Designing a minibinder against AcpK

AcpK, the target, is a bacterial acyl carrier protein involved in polyketide biosynthesis. The site posed a mixed chemical problem: acidic side chains, which are costly to take out of water, lay right beside exposed hydrophobic ones, and an 86-residue minibinder had to accommodate both.

Target sequence: MTVDDIRSLIEQAVRQVVPGIGERRIDASDSLEALGADSMDRADIVMDVLAGMQLRVPLVETFGPRDIGELATRLHALSGQSAQRRG

Starting binder sequence: MSRREVERLVRTAARAVREQRALGVSDDEMRESAKRLFRDQGIPDEVADVMWDFVKRQVDEEEDFDFDFDFDNDEDFQEALIALFQ

This is the structural model for those sequences.
């Protein structure tokens, strides 16, 4: 799963969670806050994305990123760290 | 923070428990995430513990997850609301 795939999952989750967003273009530089998501919405969005990735990480590991691009990069790194643990 | 916002917070936390449990996240990890969410909303830890217990009871005792919570009939939760809004 690529960073672009993860960004697509994030965008899909944002449109589902933030109904007022409509057909607004979502850029990688947008923050969830700027798109109208509060902290409860962010939790919902991240949970949707983690489920789509089948990634088993605590929510606290996903905190820190300031925009959608950074979030996608963080989640990609978390999935890769799991794959890199080999004998 | 209003009662309606507290009820929404409880519903969000309950969804988090259901979704993370389906992914195999442990109860301890879910509790820490929920308490982080409660703390971010300004909930004192002692109230957050009661809110977590309420959320867990609702999710554990529900046969379907439509989240039709009965906030008025849980005595511990009602006491937590009183402590929060006094």
């Amino acid at each position: 799963m690529t960073v672009d795939d993860i960004r697509s999952l994030i965008e899909q989750a944002v449109r589902q969670v933030v109904p007022g967003i409509g057909e607004r273009r979502i850029d990688a530089s947008d923050s969830l806050e700027a798109l109208g998501a509060d902290s409860m919405d962010r939790a919902d969005i991240v949970m949707d994305v983690l489920a789509g990735m089948q990634l088993r990480v605590p929510l606290v590991e996903t905190f820190g990123p300031r925009d959608i691009g950074e979030l996608a990069t963080r989640l990609h790194a978390l999935s890769g760290q799991s794959a890199q643990r080999r004998g | 923070m209003s009662r309606r916002e507290v009820e929404r917070l409880v519903r969000t936390a309950a969804r988090a428990v259901r979704e993370q449990r389906a992914l195999g996240v442990s109860d301890d990890e879910m509790r820490e995430s929920a308490k982080r969410l409660f703390r971010d909303q300004g909930i004192p830890d002692e109230v957050a513990d009661v809110m977590w217990d309420f959320v867990k009871r609702q999710v554990d005792e529900e046969e379907d997850f439509d989240f039709d919570f009965d906030f008025d009939n849980d005595e511990d939760f009602q006491e937590a609301l009183i402590a929060l809004f006094q």

All structures and outcomes here came from computation, and none from experiment. Each variant was built on the working design, the best one so far, and compared with it. All changes were in the binder.

1. Arg8Glu/Leu37Ala. In helix 1, Arg8 formed salt bridges with target Asp38 and Asp41 and lay against Met40; in helix 2, Leu37 grazed target Ser39 and Met40. The predicted effect was reduced target engagement, and no reliable pose emerged. Glutamate facing the aspartates probably brought repulsion, though the shorter side chain at 37 may also have mattered.

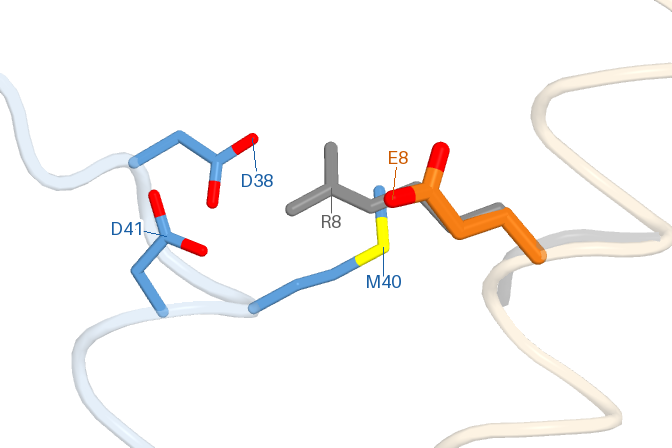
Arg8Glu overlaid on the earlier pose near Asp38, Met40 and Asp41, with the old side chain gray, the new one orange and target residues blue. Dashes in these pictures mark polar contacts in a single prediction; the description keeps to bonds found in a majority of the models.

2. Leu23Phe/Leu37Phe. Leu23, in helix 1, made a backbone hydrogen bond to target Arg56, and Leu37 lay at the edge of target Ser39 and Met40. Predicted binding was worse than the working design's. The complex could not be placed with confidence; either ring may have been too bulky.

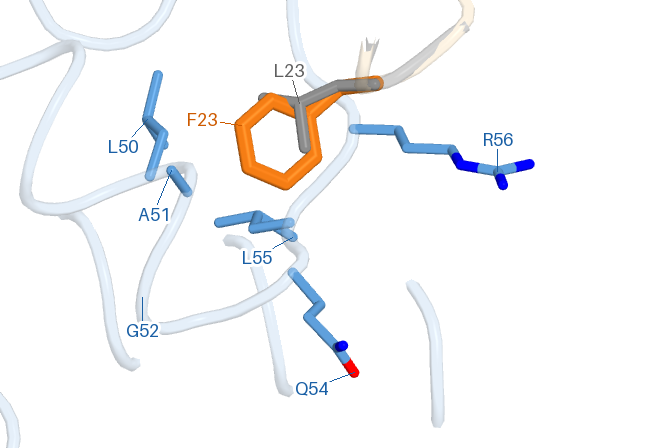
Leu23Phe overlaid on the earlier pose near target Leu50, Gln54 and Arg56.

3. Gln20Met/Arg36Val. Gln20 in helix 1 rested on target Leu59, and Arg36 in helix 2 on target Phe63. Once both were replaced, the modelled interaction weakened and its geometry became uncertain. Methionine lacks glutamine's hydrogen-bonding amide and valine lacks arginine's reach, so either loss could have been responsible.

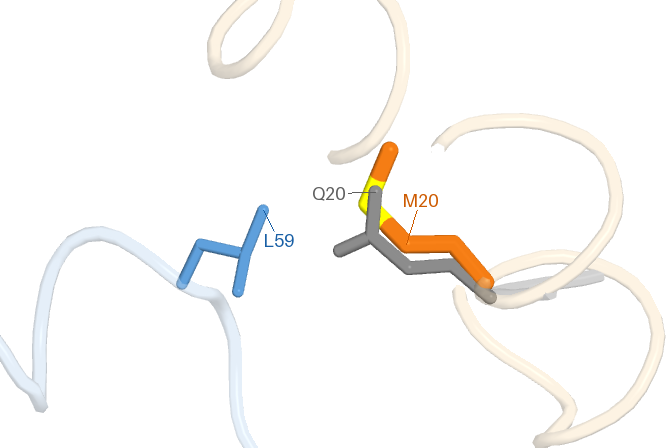
Gln20Met overlaid on the earlier pose beside target Leu59.

4. Ala16Pro. Ala16, within helix 1, touched target Met47. Following this change, the target was expected to be bound less well, with no dependable pose. Proline cannot donate a backbone hydrogen bond and probably distorted the helix.

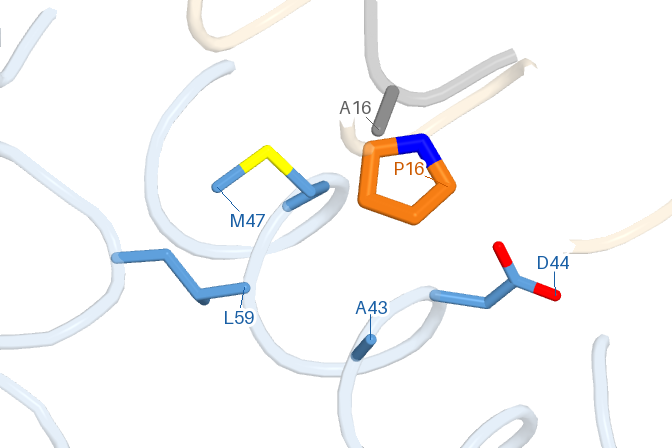
Ala16Pro with target Ala43, Asp44, Met47 and Leu59.

5. Thr12Ser. Thr12 in helix 1 lay against target Met40. The change lowered predicted affinity and left the binding mode unresolved. Serine keeps the hydroxyl but lacks the methyl group, which suggested that nonpolar bulk mattered here.

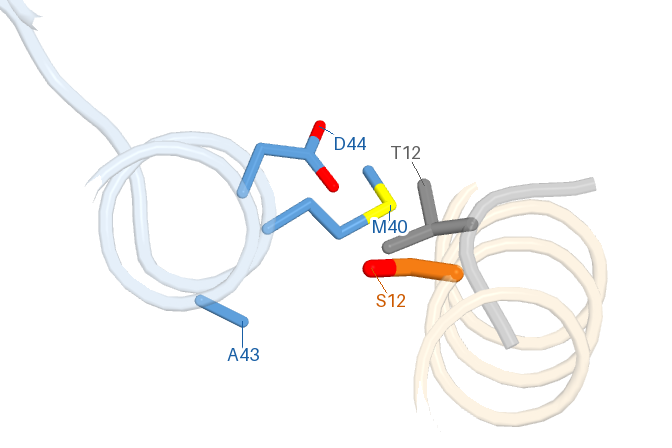
Thr12Ser with target Met40, Ala43 and Asp44.

6. Ala16Val. Ala16 offered target Met47 only a methyl group. Calculations indicated that the change strongly favored complex formation, and this variant became the working design. Val16 reached target Leu59 as well as Met47. Binder Gln20 gained contact with Met47 and a hydrogen bond to the target's Val57 backbone, and binder Arg15 gained one to the Asp44 backbone. Valine probably filled a hydrophobic gap and settled the helix, without the backbone disruption of proline.

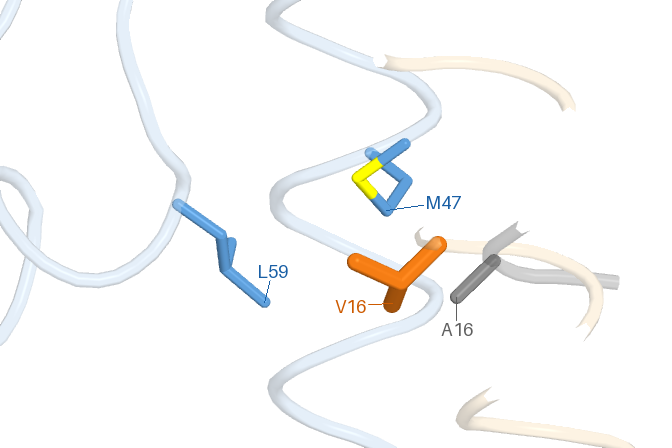
Ala16Val with target Met47 and Leu59.

7. Arg8Leu/Gln20Leu. Arg8 paired with target Asp38 and Asp41. Gln20 now lay against target Met47, Pro58 and Leu59 and hydrogen-bonded to the backbone of Val57 and Leu59. Predicted engagement fell sharply, and no trustworthy pose remained. Leucine can make neither kind of polar interaction, a likely explanation, although the two losses were not separated.

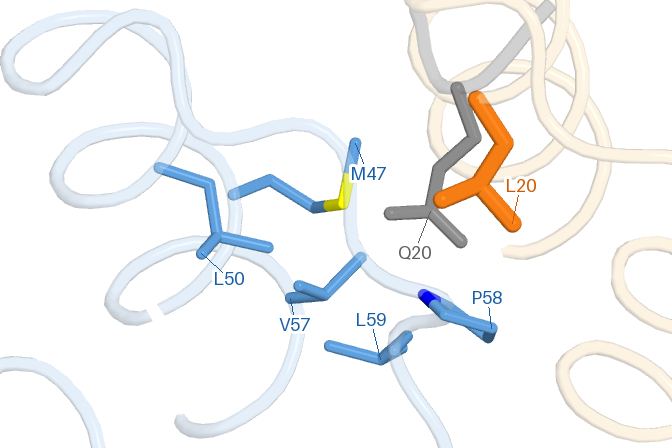
Gln20Leu overlaid on the earlier pose near target Met47, Val57, Pro58 and Leu59.

8. Glu5Gln/Val25Pro. Glu5 in helix 1 only brushed target Met40, while Val25, in the loop after that helix, rested on target Pro58. Modelled binding was far worse than the working design's, with no settled placement. Proline may have reshaped the loop, but the loss of charge at 5 could not be ruled out.

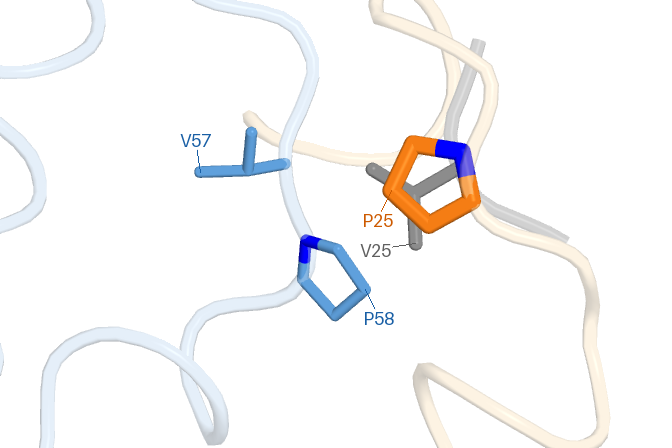
Val25Pro overlaid on the earlier pose near target Val57 and Pro58.

9. Arg8Asp/Glu19Arg. Arg8 bridged target Asp38 and Asp41, and Glu19 in helix 1 lay on target Met47. With these changes, the computed interaction weakened. Asp8 had no salt bridges and scarcely reached Met40. Arg19 kept the Met47 contact and paired with target Asp48, but binder Arg15 lost its own bridge to Asp48 and its hydrogen bond to the Asp44 backbone, and binder Leu23 came off target Arg56. The new bridge apparently replaced an existing one, leaving the loss at 8 uncompensated.

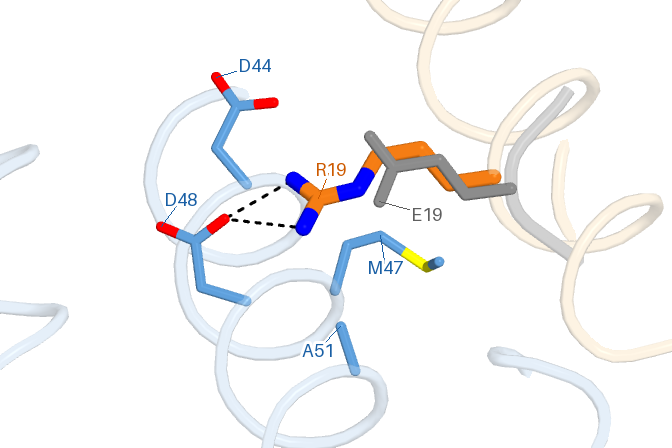
Glu19Arg with target Asp44, Met47 and Asp48.

10. Leu9Phe/Leu23Pro. In helix 1, Leu9 touched target Met40 and Leu23 touched target Arg56. The target was predicted to be bound much less well, and the pose was indeterminate. Crowding by the ring or a helix strained by proline could each account for this.

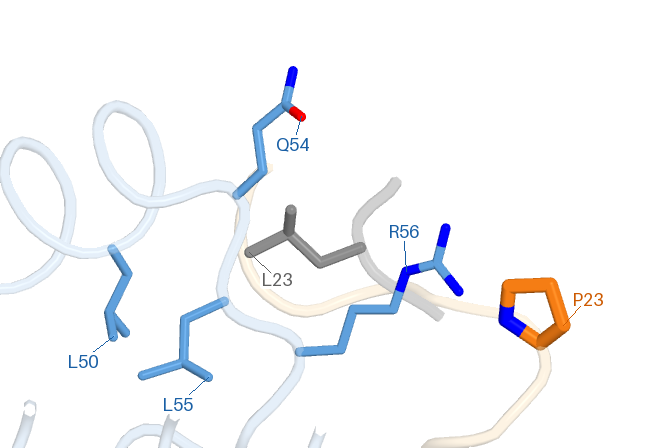
Leu23Pro overlaid on the earlier pose near target Leu50, Leu55 and Arg56.

11. Val25Ala/Arg36Ile. Val25 covered target Pro58, and Arg36 lay along target Phe63. The pair greatly lowered predicted affinity and gave no credible pose. Both replacements were shorter and may have left these hydrophobic residues uncovered.

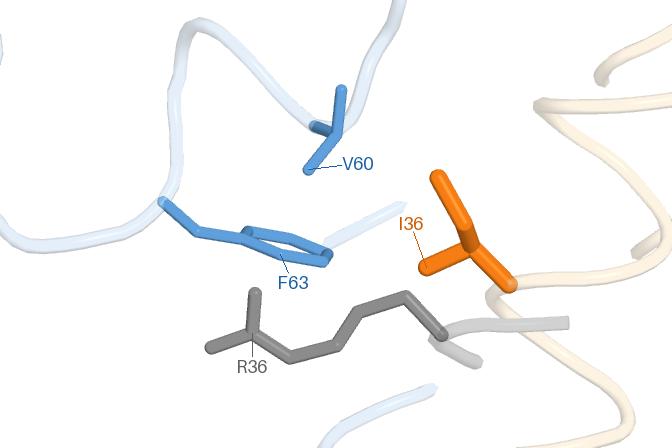
Arg36Ile with target Val60 and Phe63.

12. Thr12Val. Thr12 sat against target Met40. Calculations indicated that the change was about neutral toward complex formation, and it was not kept. Val12 made the same contact. Together with the serine result, this suggested that the branched shape mattered and the hydroxyl was dispensable.

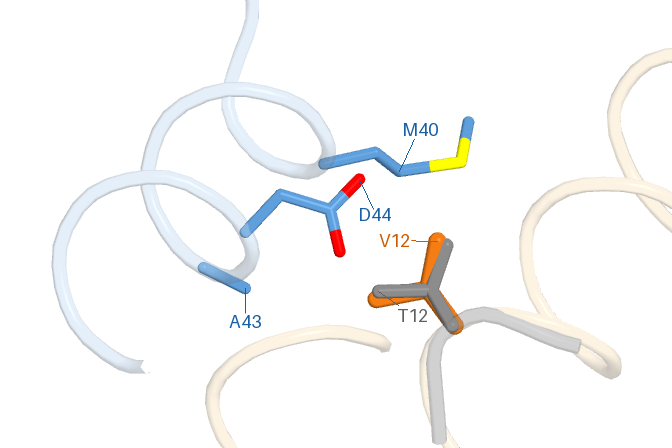
Thr12Val with target Met40, Ala43 and Asp44.

13. Ser33Leu. Ser33 in helix 2 hydrogen-bonded to the backbone of target Leu59 and Val60. The predicted effect was poorer engagement. Leu33 reached target Val60 and Phe63, and binder Leu37 met target Ser39, but the serine's hydrogen bonds vanished. So did those from binder Arg15 to the Asp44 backbone and from Gln20 to the Val57 backbone, along with Gln20's contact with target Met47. The larger side chain probably nudged the binder out of its close fit.

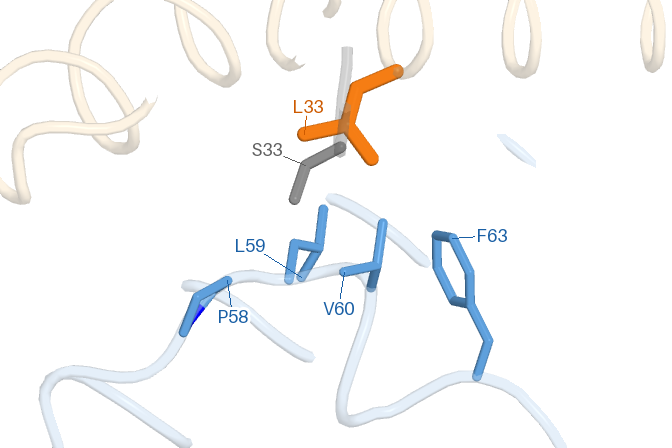
Ser33Leu with target Leu59, Val60 and Phe63.

14. Thr12Val/Met30Ile. Thr12 touched target Met40, whereas Met30 in helix 2 had no consistent target contact. Predicted binding was better than the working design's, and both changes were carried forward. Val12 stayed on Met40, and Ile30 also made no lasting contact. Binder Arg36 gained target Val60, and binder Leu23 exchanged packing against target Arg56 for a backbone hydrogen bond. Since Thr12Val alone was neutral, Ile30 probably contributed, by itself or with Val12, perhaps through packing within the binder; its contacts offered no explanation.

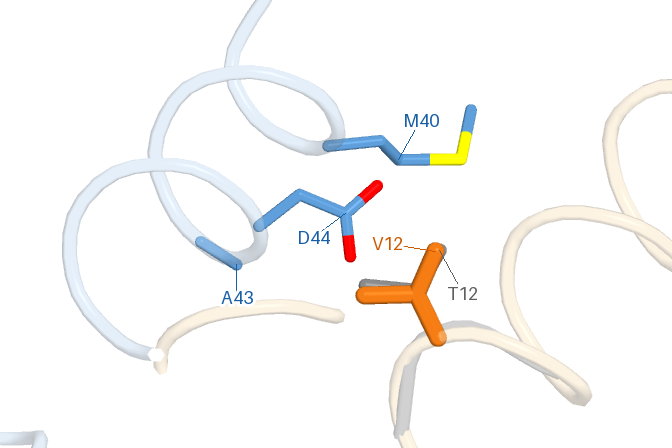
Thr12Val with the target's Met40, Ala43 and Asp44.

15. Arg15His. Arg15 in helix 1 formed salt bridges with target Asp44 and Asp48 and a hydrogen bond to the Asp44 backbone. Once histidine was introduced, the modelled interaction weakened. His15 hardly reached Asp44, and binder Leu23 lost its hydrogen bond to target Arg56. Shorter and mostly uncharged, histidine was probably unable to serve the acidic pair.

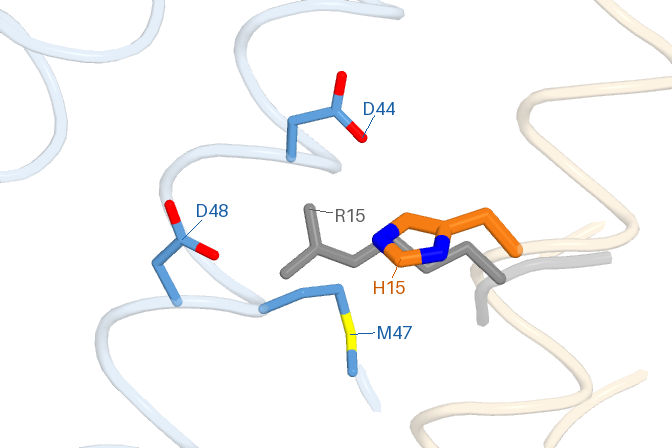
Arg15His with target Asp44, Met47 and Asp48.

16. Arg15His/Phe67Gln. Arg15 engaged target Asp44 and Asp48, while Phe67, in a binder loop, had no regular target contact. The target was expected to be bound less well than by the working design. His15 lay against Asp44 without a salt bridge, and Gln67 made no stable contact. Binder Leu23 gained target Leu50 but lost its bond to Arg56. Losing arginine had been enough to cause a decline on its own, and likely did so again.

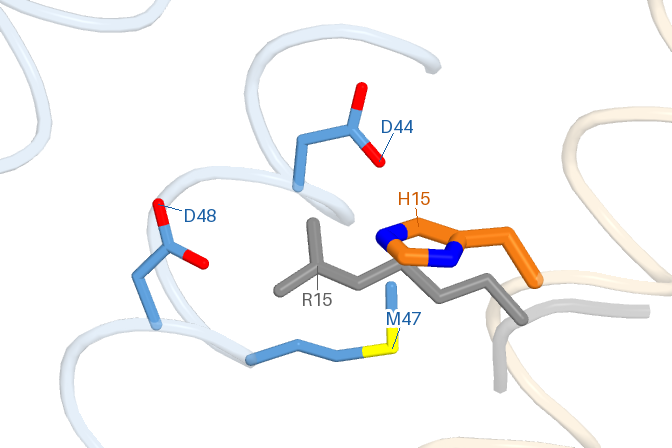
Arg15His with the target's Asp44, Met47 and Asp48.

17. Arg8Ile/Glu29Leu. Arg8 contacted target Asp38, Asp41 and Met40, and Glu29 in helix 2 rested on target Pro58. The changes markedly lowered predicted affinity. Ile8 kept Met40, Leu29 kept Pro58 and binder Leu37 gained target Ser39, but the salt bridges at 8 were gone. Binder Arg15 also lost its bond to the Asp44 backbone, and Arg36 its contact with target Val60. Hydrophobic contact seemed a poor substitute for charge pairing, although Leu29 may have shared the blame.

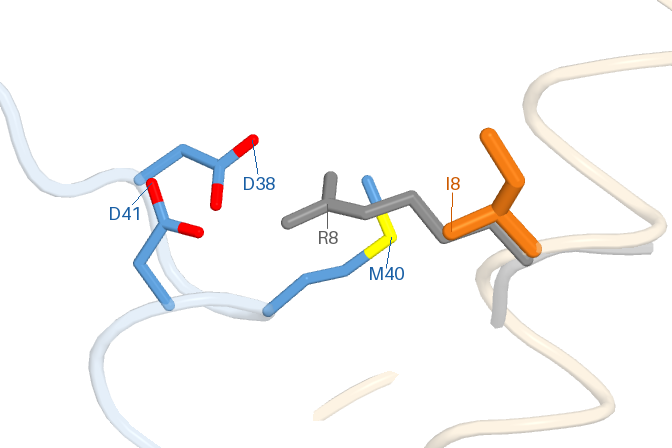
Arg8Ile with target Asp38, Met40 and Asp41.

18. Leu23Asp/Glu29Lys. Leu23 touched target Gln54 and made a backbone hydrogen bond to Arg56; Glu29 lay on target Pro58. Calculations indicated that the pair favored complex formation, and both changes were kept. Asp23 lay against Arg56 without the hydrogen bond, and Lys29 stayed on Pro58. Binder Leu37 gained target Ser39, while Arg36 lost target Val60. Aspartate near arginine, and lysine facing an acidic protein, may have improved the electrostatics, but no new salt bridge appeared and neither change was tested alone.

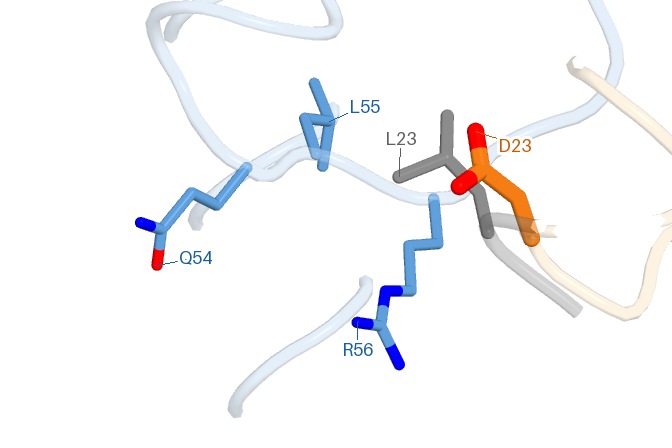
Leu23Asp with target Gln54, Leu55 and Arg56.

Variant 18 was the best design overall, carrying Thr12Val/Ala16Val/Leu23Asp/Glu29Lys/Met30Ile. Its interface was modelled with confidence, and its predicted binding was far better than the starting design's.

Final binder sequence: MSRREVERLVRVAARVVREQRADGVSDDKIRESAKRLFRDQGIPDEVADVMWDFVKRQVDEEEDFDFDFDFDNDEDFQEALIALFQ

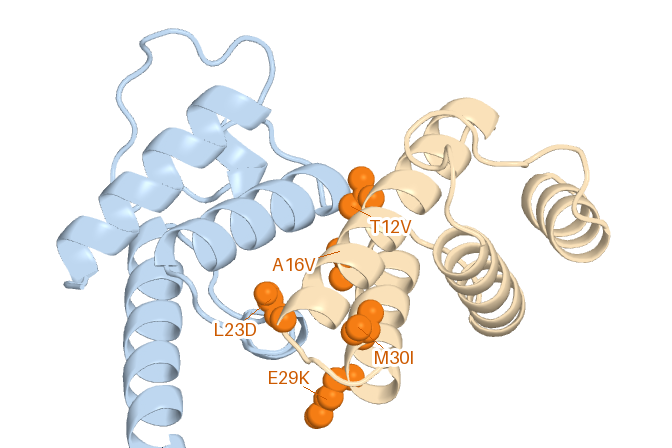
The final complex, with the target pale blue, the binder pale orange and side chains that differ from the start as orange spheres.

Against this target, the predictions favored long, positive side chains at binder positions 8 and 15, with Arg8 facing target Asp38 and Asp41 and Arg15 facing Asp44 and Asp48. The evidence was cleaner at 15, since 8 was never changed alone. For the hydrophobic surface they favored compact, branched residues: valine or threonine at 12 against target Met40, and valine at 16 against Met47 and Leu59, the largest gain. Binder Gln20 and Ser33 supplied polar groups for the target backbone from Val57 to Val60, while Val25 and Arg36 covered target Pro58 and Phe63. Asp23 with Lys29, and Ile30 with Val12, were supported only as pairs. The predictions argued against proline in helix 1, shrinking position 12 to serine, and trading salt bridges or hydrogen bonds to the target backbone for hydrophobic bulk.